Mutating an antibody against an ArsR/SmtB family transcription factor

The target is an ArsR/SmtB family transcription factor from Pseudomonadota: MENEDAISALGALAQGTRLDTFRLLVRHEPDGLAAGDIVRQLDVPQNTLSAHLGILARAGLVRSARHSRSIIYRVDLDGLRALTLF

The starting antibody Fv, numbered sequentially along each chain, is: VH: EVQLQQSGPGLVKPSQTLSLTCAISGDSISNSDYAWNWIRQSPSRGLEWLGRTFYKKKWDNDYAVSVKSRITINPDTSKNQFSLQLNSVTPEDTAVYYCARIYHGDDDDDDDDDLDVWGQGTMVTVSS VL: QAVVTQPASVSGSPGQSITISCTGTSSDEAIMEIVSWYQQHPGKAPKLIIYEVNKRPSGISYRFSGSKSGNTASLTISGLQAEDEANYYCSSQNAGLSFGGGTKVTVL

Computed backbone of the complex, before any changes:
């Protein structure tokens, strides 16, 4: 992991809702959560969560998978491992 | 065959509560593969999702941000139906209201006709 | 704010193919992987014609197909027929449903 990637990942976590979201997803490994589950558990507006999920995904900390007609979000284990080994 | 039948008044006065019911035949409201939605349509806003109720280990709701402070959607398992209550209505709430069963499960099976089922629609006018 | 956007209208002649675009505006690009398309004739409820980008429900004509490239999903209607004249809505899912503004298809 390059310094710029580590700074990006740490910057993505440097916000209350993004940190709470990431920690919630860690607790729900390996199954993950749908966006509605995250909204309900963190009591955050849907549009705000969507923006934060985008930021976390671009930073390599969260990934998503289509599961039928839903999107399931998980911690990006490759990204997390790379950051912890930095 | 799954069918959704809507009922409720078509005229509501400003500041009052809009109240609609959607009766389900051919499926159970407790079927965890589906969510039970309310959607409205007006010339000014087009199709607008309002919220849903569903059962996955427990009953839960999702509501659109625009109406979250005024909306309630309740399941009634004994009557196999679900309701919409929208408080403090204004003329901007005038629309055709639809209920819809929309797939919400984990199964990728796409071989049948019942993925989405919509009610017939109810025109609701908010006027003095 | 709309999460997906569509053109207001598209027209074509009988037998031609037309394409309707649906472009995401959300920073969460994953929502474009679960786009659905609805057809609505006047006075009727919307009807699901495509789900999960490119899957057709049972009973929907093979003339309707869906695809995605980047942050844009597309509905293609081949062999355009008079009965295809309707409004078409794309939708995406996240913590709820979002609908595009709709596209009026006119058959010339």

All structures and binding changes here are a computer model's predictions, not measurements.

Q: What does light-chain E33D+I34Y do to the starting design?

A: It ranks far lower, with no reliable pose, so the starting design remains the incumbent, the best so far. In CDR-L1, E33 only grazes the target, while I34 sits against target R66, R69, S70 and I71. A tyrosine ring may be too large for that space, though the two mutations cannot be separated.

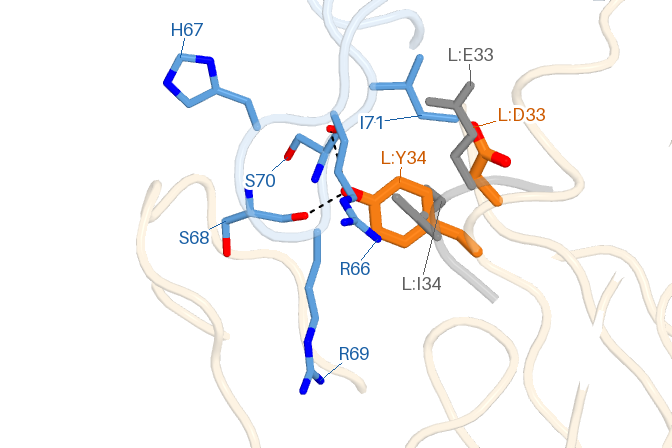
Light-chain E33D+I34Y near target R66, R69, S70 and I71, with old side chains gray, new ones orange and target residues blue. Throughout, dashed lines are the polar contacts of just the one model drawn; the text follows the consensus of the predictions, so the two can differ.

Q: How does light-chain N94Y+G96L fare?

A: It is a better predicted binder and becomes the incumbent. Both CDR-L3 positions previously made only glancing contact. Y94 now lies against target A35, S50, I71 and Y73 and hydrogen bonds to Y73, while L96 rests on target Q46 and bonds to it through the backbone. The larger side chains probably cover surface that was left bare, although CDR-L1 contacts also rearrange.

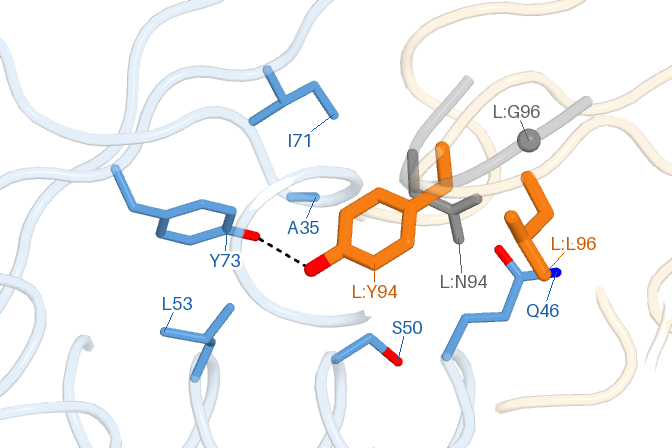
Light-chain N94Y+G96L with target A35, Q46, S50, I71 and Y73.

Q: What follows from light-chain E52G+V53R, in CDR-L2?

A: The variant ranks lower and is dropped. E52 hydrogen bonded to target S68 and leaned on S68 and R69, whereas glycine holds no lasting contact. R53 replaces a marginal valine and brings a positive charge close to target R66. Removing an acid and adding a base plausibly suits this arginine-rich patch poorly.

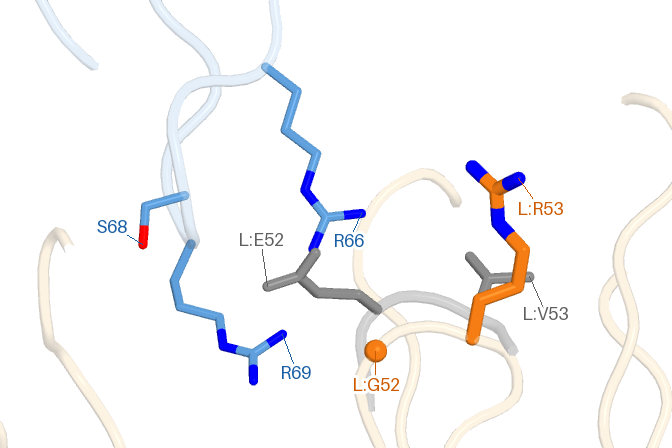
Light-chain E52G+V53R beside target R66, S68 and R69.

Q: And light-chain E52W+Q93W?

A: This is a much poorer predicted binder, with no dependable pose, and it is set aside. In the incumbent, E52 meets target S68 and R69, and Q93 in CDR-L3 also touches R69. Two tryptophans may crowd that target loop, and the acid at 52 is lost again.

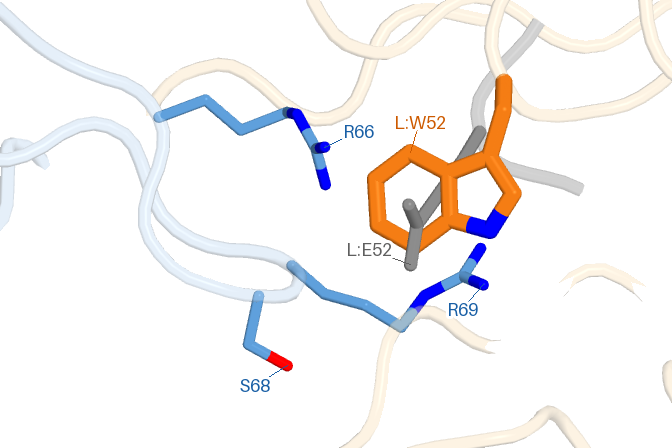
Light-chain E52W with target R66, S68 and R69.

Q: Where does heavy-chain D60L + light-chain A30T rank?

A: Higher, and both mutations are carried forward. In CDR-H2, L60 lies against target R40 much as the aspartate did in the incumbent. In CDR-L1, T30 settles onto target I71, which alanine hardly reached. Added nonpolar contact may help, but some light-chain contacts with target S50 and R69 disappear, so the explanation is incomplete.

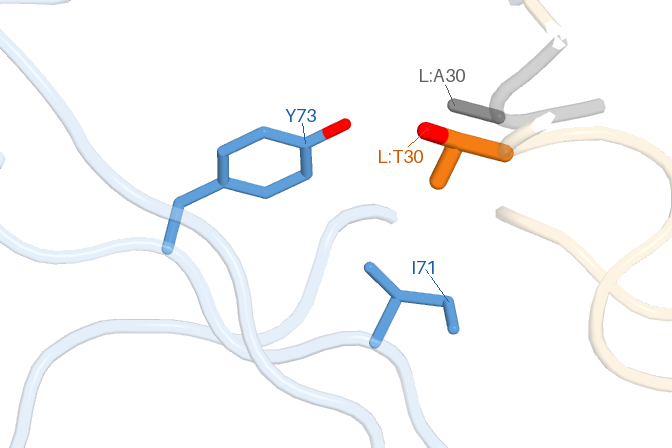
Light-chain A30T next to target I71 and Y73.

Q: What is the effect of light-chain I34V+Q93T?

A: The pair ranks higher and forms the new incumbent. V34 stays against target R69 and I71, trading contact with S70 for R66. T93 hydrogen bonds to the backbone of target R69, a residue the glutamine only brushed, and light-chain S36 regains its bond to R69. Compact side chains may let this target loop sit more snugly.

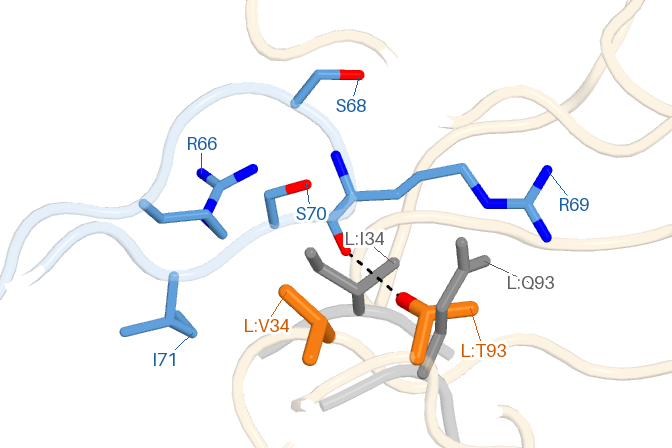
Light-chain I34V+Q93T around target R66, R69, S70 and I71.

Q: How does heavy-chain H104D + light-chain D28N compare?

A: It is a better predicted binder, and both mutations stay. In CDR-H3, H104 scarcely reached target S70. D104 hydrogen bonds to target S68, S70 and the R69 backbone, and its neighbours G105 and D106 gain bonds to target S68 and H67. In CDR-L1, N28 bonds to the backbone of target S50, using an amide that can donate a hydrogen bond as aspartate cannot. Either change could account for the gain.

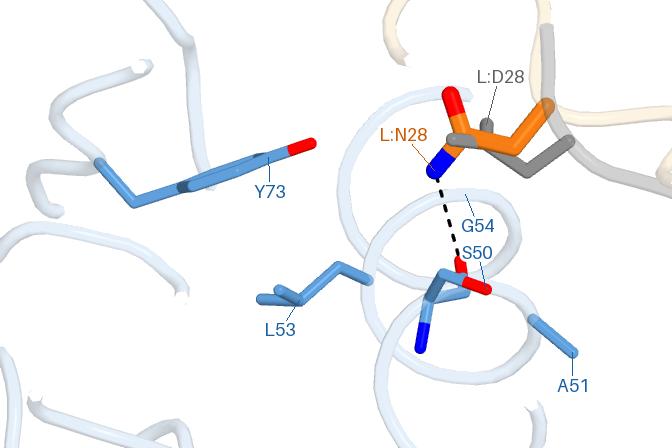
Light-chain D28N with target S50, A51, L53 and G54.

Q: What happens with light-chain Y51R+T93V?

A: It ranks lower, leaving the incumbent in place. Framework Y51 rested on target R69, and arginine keeps that contact but puts like charges together. V93 resembles threonine in shape, yet lacks its hydroxyl and loses the bond to the target R69 backbone. Both the repulsion and the missing bond are plausible costs.

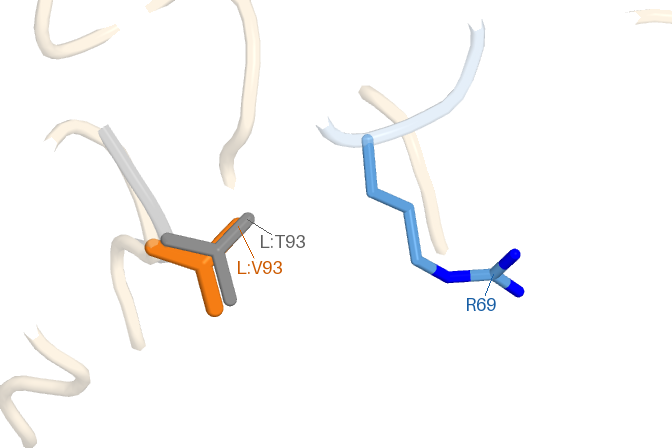
Light-chain T93V beside target R69.

Q: What about heavy-chain I102L+G105A, in CDR-H3?

A: The variant ranks far lower and is discarded. L102 gives up a faint contact with target R69, A105 keeps the backbone bond to target S68, and light-chain Y38 loses its bond to R69. These modest changes do not explain so large a drop. The loop may need glycine's flexibility or isoleucine's shape.

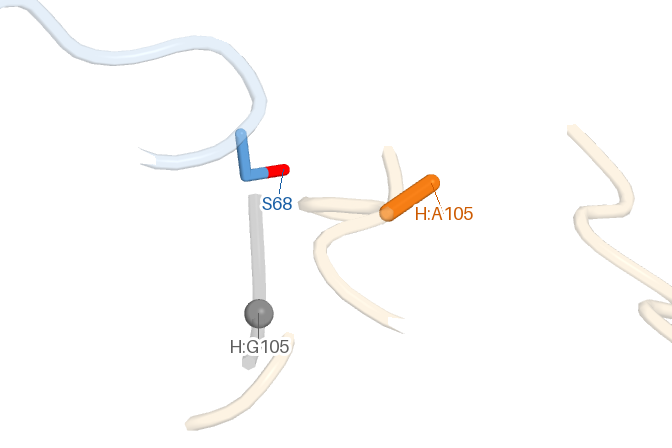
Heavy-chain G105A near target S68, with the old binder laid onto the new pose.

Q: How does heavy-chain L60A + light-chain E33R turn out?

A: Predicted binding is much poorer, no credible pose emerges, and neither mutation is kept. Alanine removes most of the side chain that lay on target R40, and R33 reverses a charge near target R66, which could repel it. Yet E33D, which kept the charge, also appeared in a variant without a reliable pose, so charge may be only part of the story.

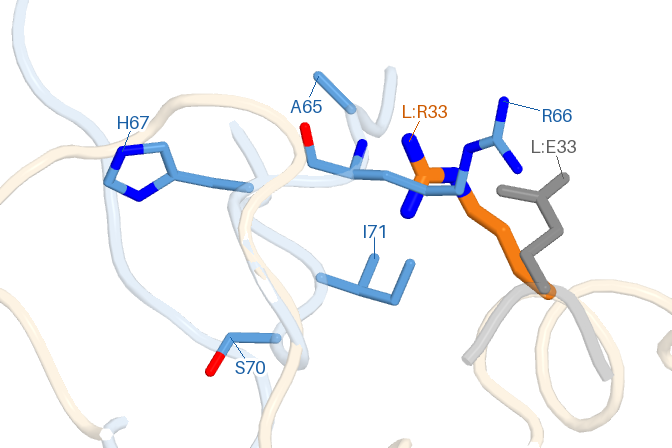
Light-chain E33R laid onto the earlier design's pose, near target R66, H67, S70 and I71.

Q: What does heavy-chain Y103W+D104A change?

A: The ranking is about level, so the incumbent stays. A104 loses the aspartate's bonds to target S68, R69 and S70. Meanwhile W103 bonds to target S68 and lies against R69, both of which the tyrosine only skimmed. Tryptophan may be compensating, or the D104 bonds may be worth less than they appear.

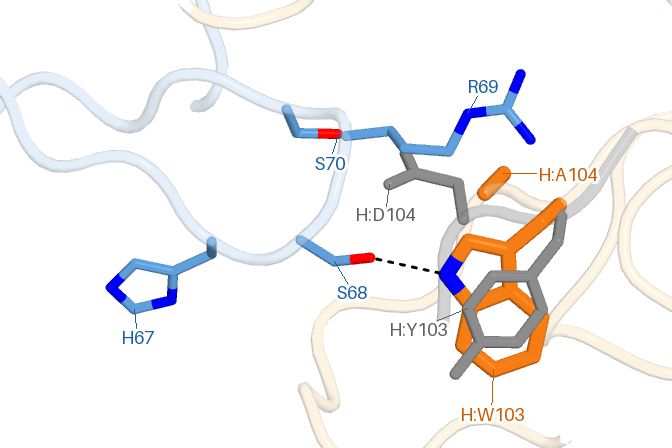
Heavy-chain Y103W+D104A with target H67, S68, R69 and S70.

Q: What comes of light-chain N28D+L96G?

A: Restoring these two starting residues gives a far poorer predicted binder, which is dropped. D28 still touches target S50 but no longer bonds to its backbone. G96 loses hold of target Q46, as does nearby light-chain S98. Since N28 and L96 each arrived in a higher-ranking variant, at least one probably matters to gripping this target helix.

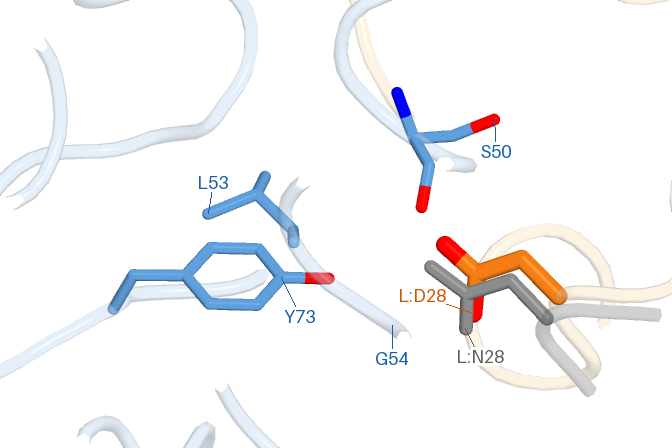
Light-chain N28D with target S50, L53, G54 and Y73.

Q: Where does light-chain V34N+Y94M land?

A: Far lower than the incumbent, which is retained. N34 keeps most of valine's contacts and adds hydrogen bonds to the backbone of target S68 and R69. M94 still covers target A35 and S50, but loses I71 and Y73. The new bonds may not repay the cost of burying a polar amide, and flexible methionine may be a weak substitute for a ring.

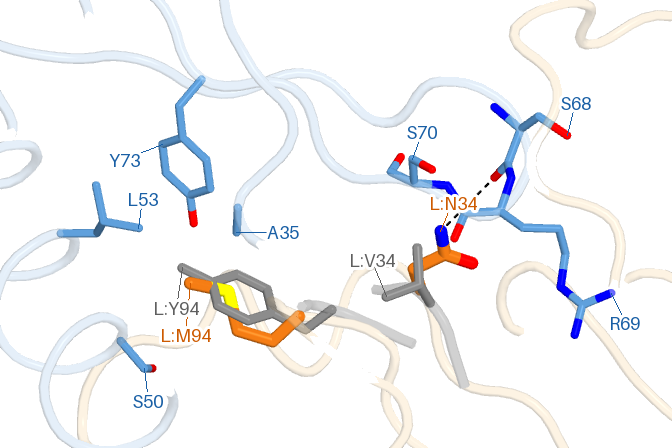
Light-chain V34N+Y94M with target A35, S50, S68, R69 and Y73.

Q: How does heavy-chain Y103D + light-chain Y94F perform?

A: It ranks about the same and is not adopted. D103, like the tyrosine, is only just in touch with target S68 and R69. F94 cannot hydrogen bond to target Y73, but keeps the ring's other contacts and adds target L53. This suggests that the ring at light-chain 94 matters more than its hydroxyl.

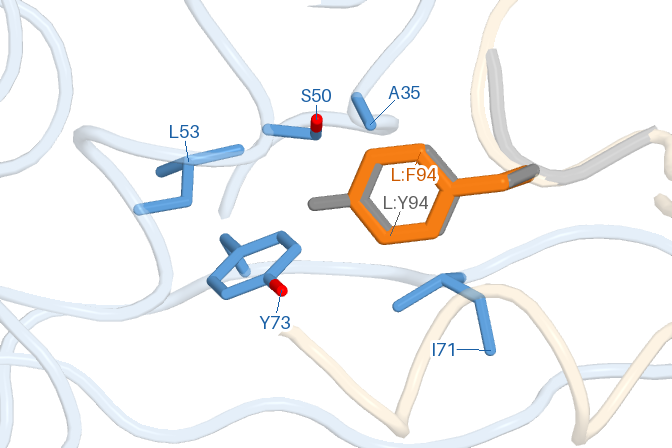
Light-chain Y94F among target A35, S50, L53, I71 and Y73.

Q: What is the result of heavy-chain Y103N + light-chain Y51F?

A: Predicted binding is essentially unchanged, and the incumbent stands. N103 remains marginal, and F51 touches target R69 more lightly than tyrosine did. Heavy-chain D104 loses its bonds to target R69 and S70 with no evident net penalty, further suggesting that they are dispensable.

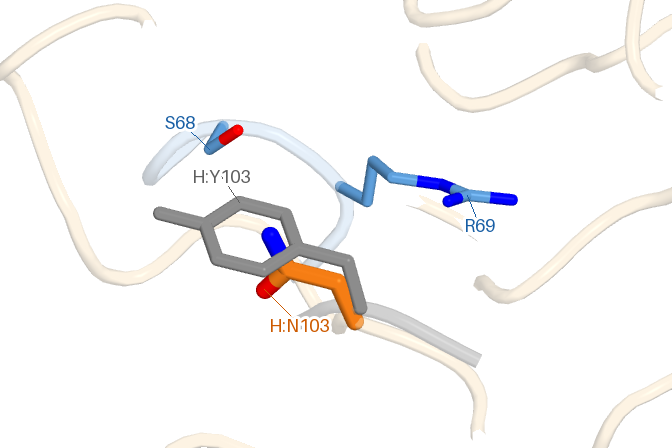
Heavy-chain Y103N near target S68 and R69.

Q: What does light-chain S36I+Y94R do?

A: It ranks much lower, yields no trustworthy pose and is not kept. Isoleucine in CDR-L1 cannot make the side-chain hydrogen bond that S36 offered target R69. Arginine replaces the ring lying on target A35, S50, I71 and Y73 with a long, charged chain, probably a poor match for that largely nonpolar patch. Either could unsettle the complex.

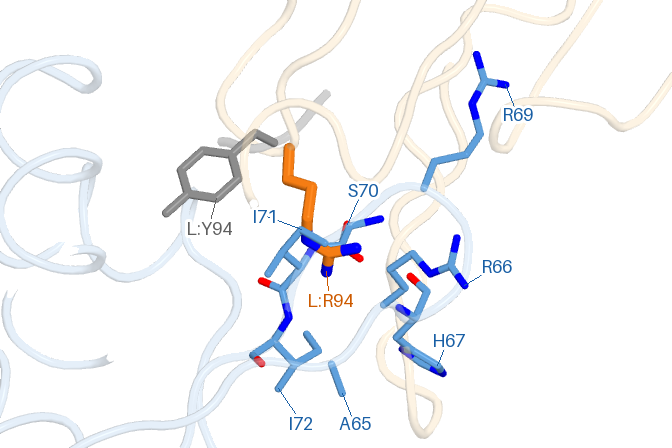
Light-chain Y94R laid onto the earlier design's pose, near target R66, R69, S70 and I71.

Q: How does heavy-chain Y103D + light-chain A95L rank?

A: Far lower, so the incumbent holds. D103 now rests on target R69, and L95 in CDR-L3 touches target A35 and Q46 just as alanine did. Because Y103D was tolerated alongside light-chain Y94F, suspicion falls on the leucine. It may be too bulky here, though the contacts alone do not show this.

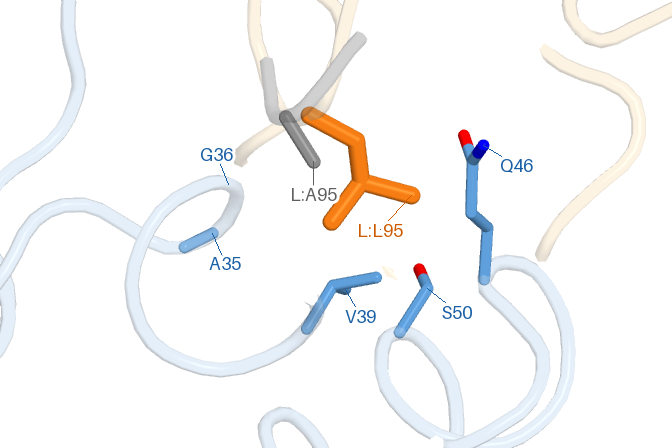
Light-chain A95L with target A35, G36, V39, Q46 and S50.

The best design overall carries heavy-chain D60L+H104D and light-chain D28N+A30T+I34V+Q93T+N94Y+G96L. It is a far better predicted binder than the starting design, and its interface is modelled with confidence.

Its sequence is: VH: EVQLQQSGPGLVKPSQTLSLTCAISGDSISNSDYAWNWIRQSPSRGLEWLGRTFYKKKWLNDYAVSVKSRITINPDTSKNQFSLQLNSVTPEDTAVYYCARIYDGDDDDDDDDDLDVWGQGTMVTVSS VL: QAVVTQPASVSGSPGQSITISCTGTSSNETIMEVVSWYQQHPGKAPKLIIYEVNKRPSGISYRFSGSKSGNTASLTISGLQAEDEANYYCSSTYALLSFGGGTKVTVL

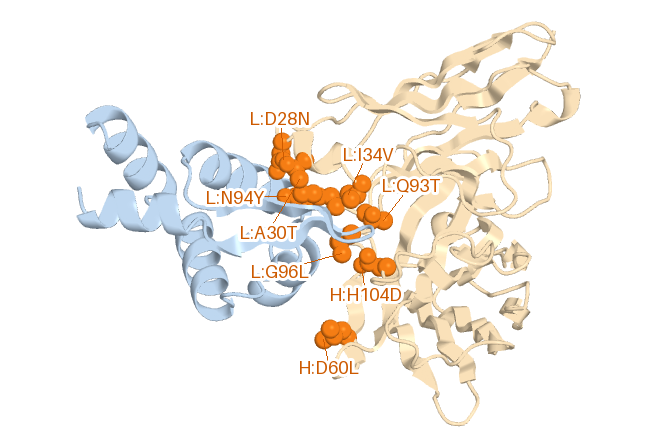
The whole final complex, with the target pale blue, the binder pale orange and the side chains that differ from the start as orange spheres.

Mutations came in pairs, so single-position preferences are inferences. On the target surface formed by A35, Q46, S50, I71 and Y73, the predictions favor an aromatic ring at light-chain 94, a small residue at 95 and leucine at 96, supported by asparagine at 28 and threonine at 30.

Around target R66 to S70, they favor compact, nonpolar valine at light-chain 34, hydroxyl groups at 36 and 93, an aromatic residue at 51, and the original glutamates at 33 and 52. Heavy-chain D116 supplies a salt bridge to target R69, and heavy-chain I102 and G105 are best left together, while 103 and 104 appear more tolerant. Target R40 is met by heavy-chain L60 and a salt bridge from D62.

The predictions argue against adding positive charge near target R66 and R69, forcing bulky side chains into light-chain 34, 52, 93 or 95, and giving up the ring at light-chain 94.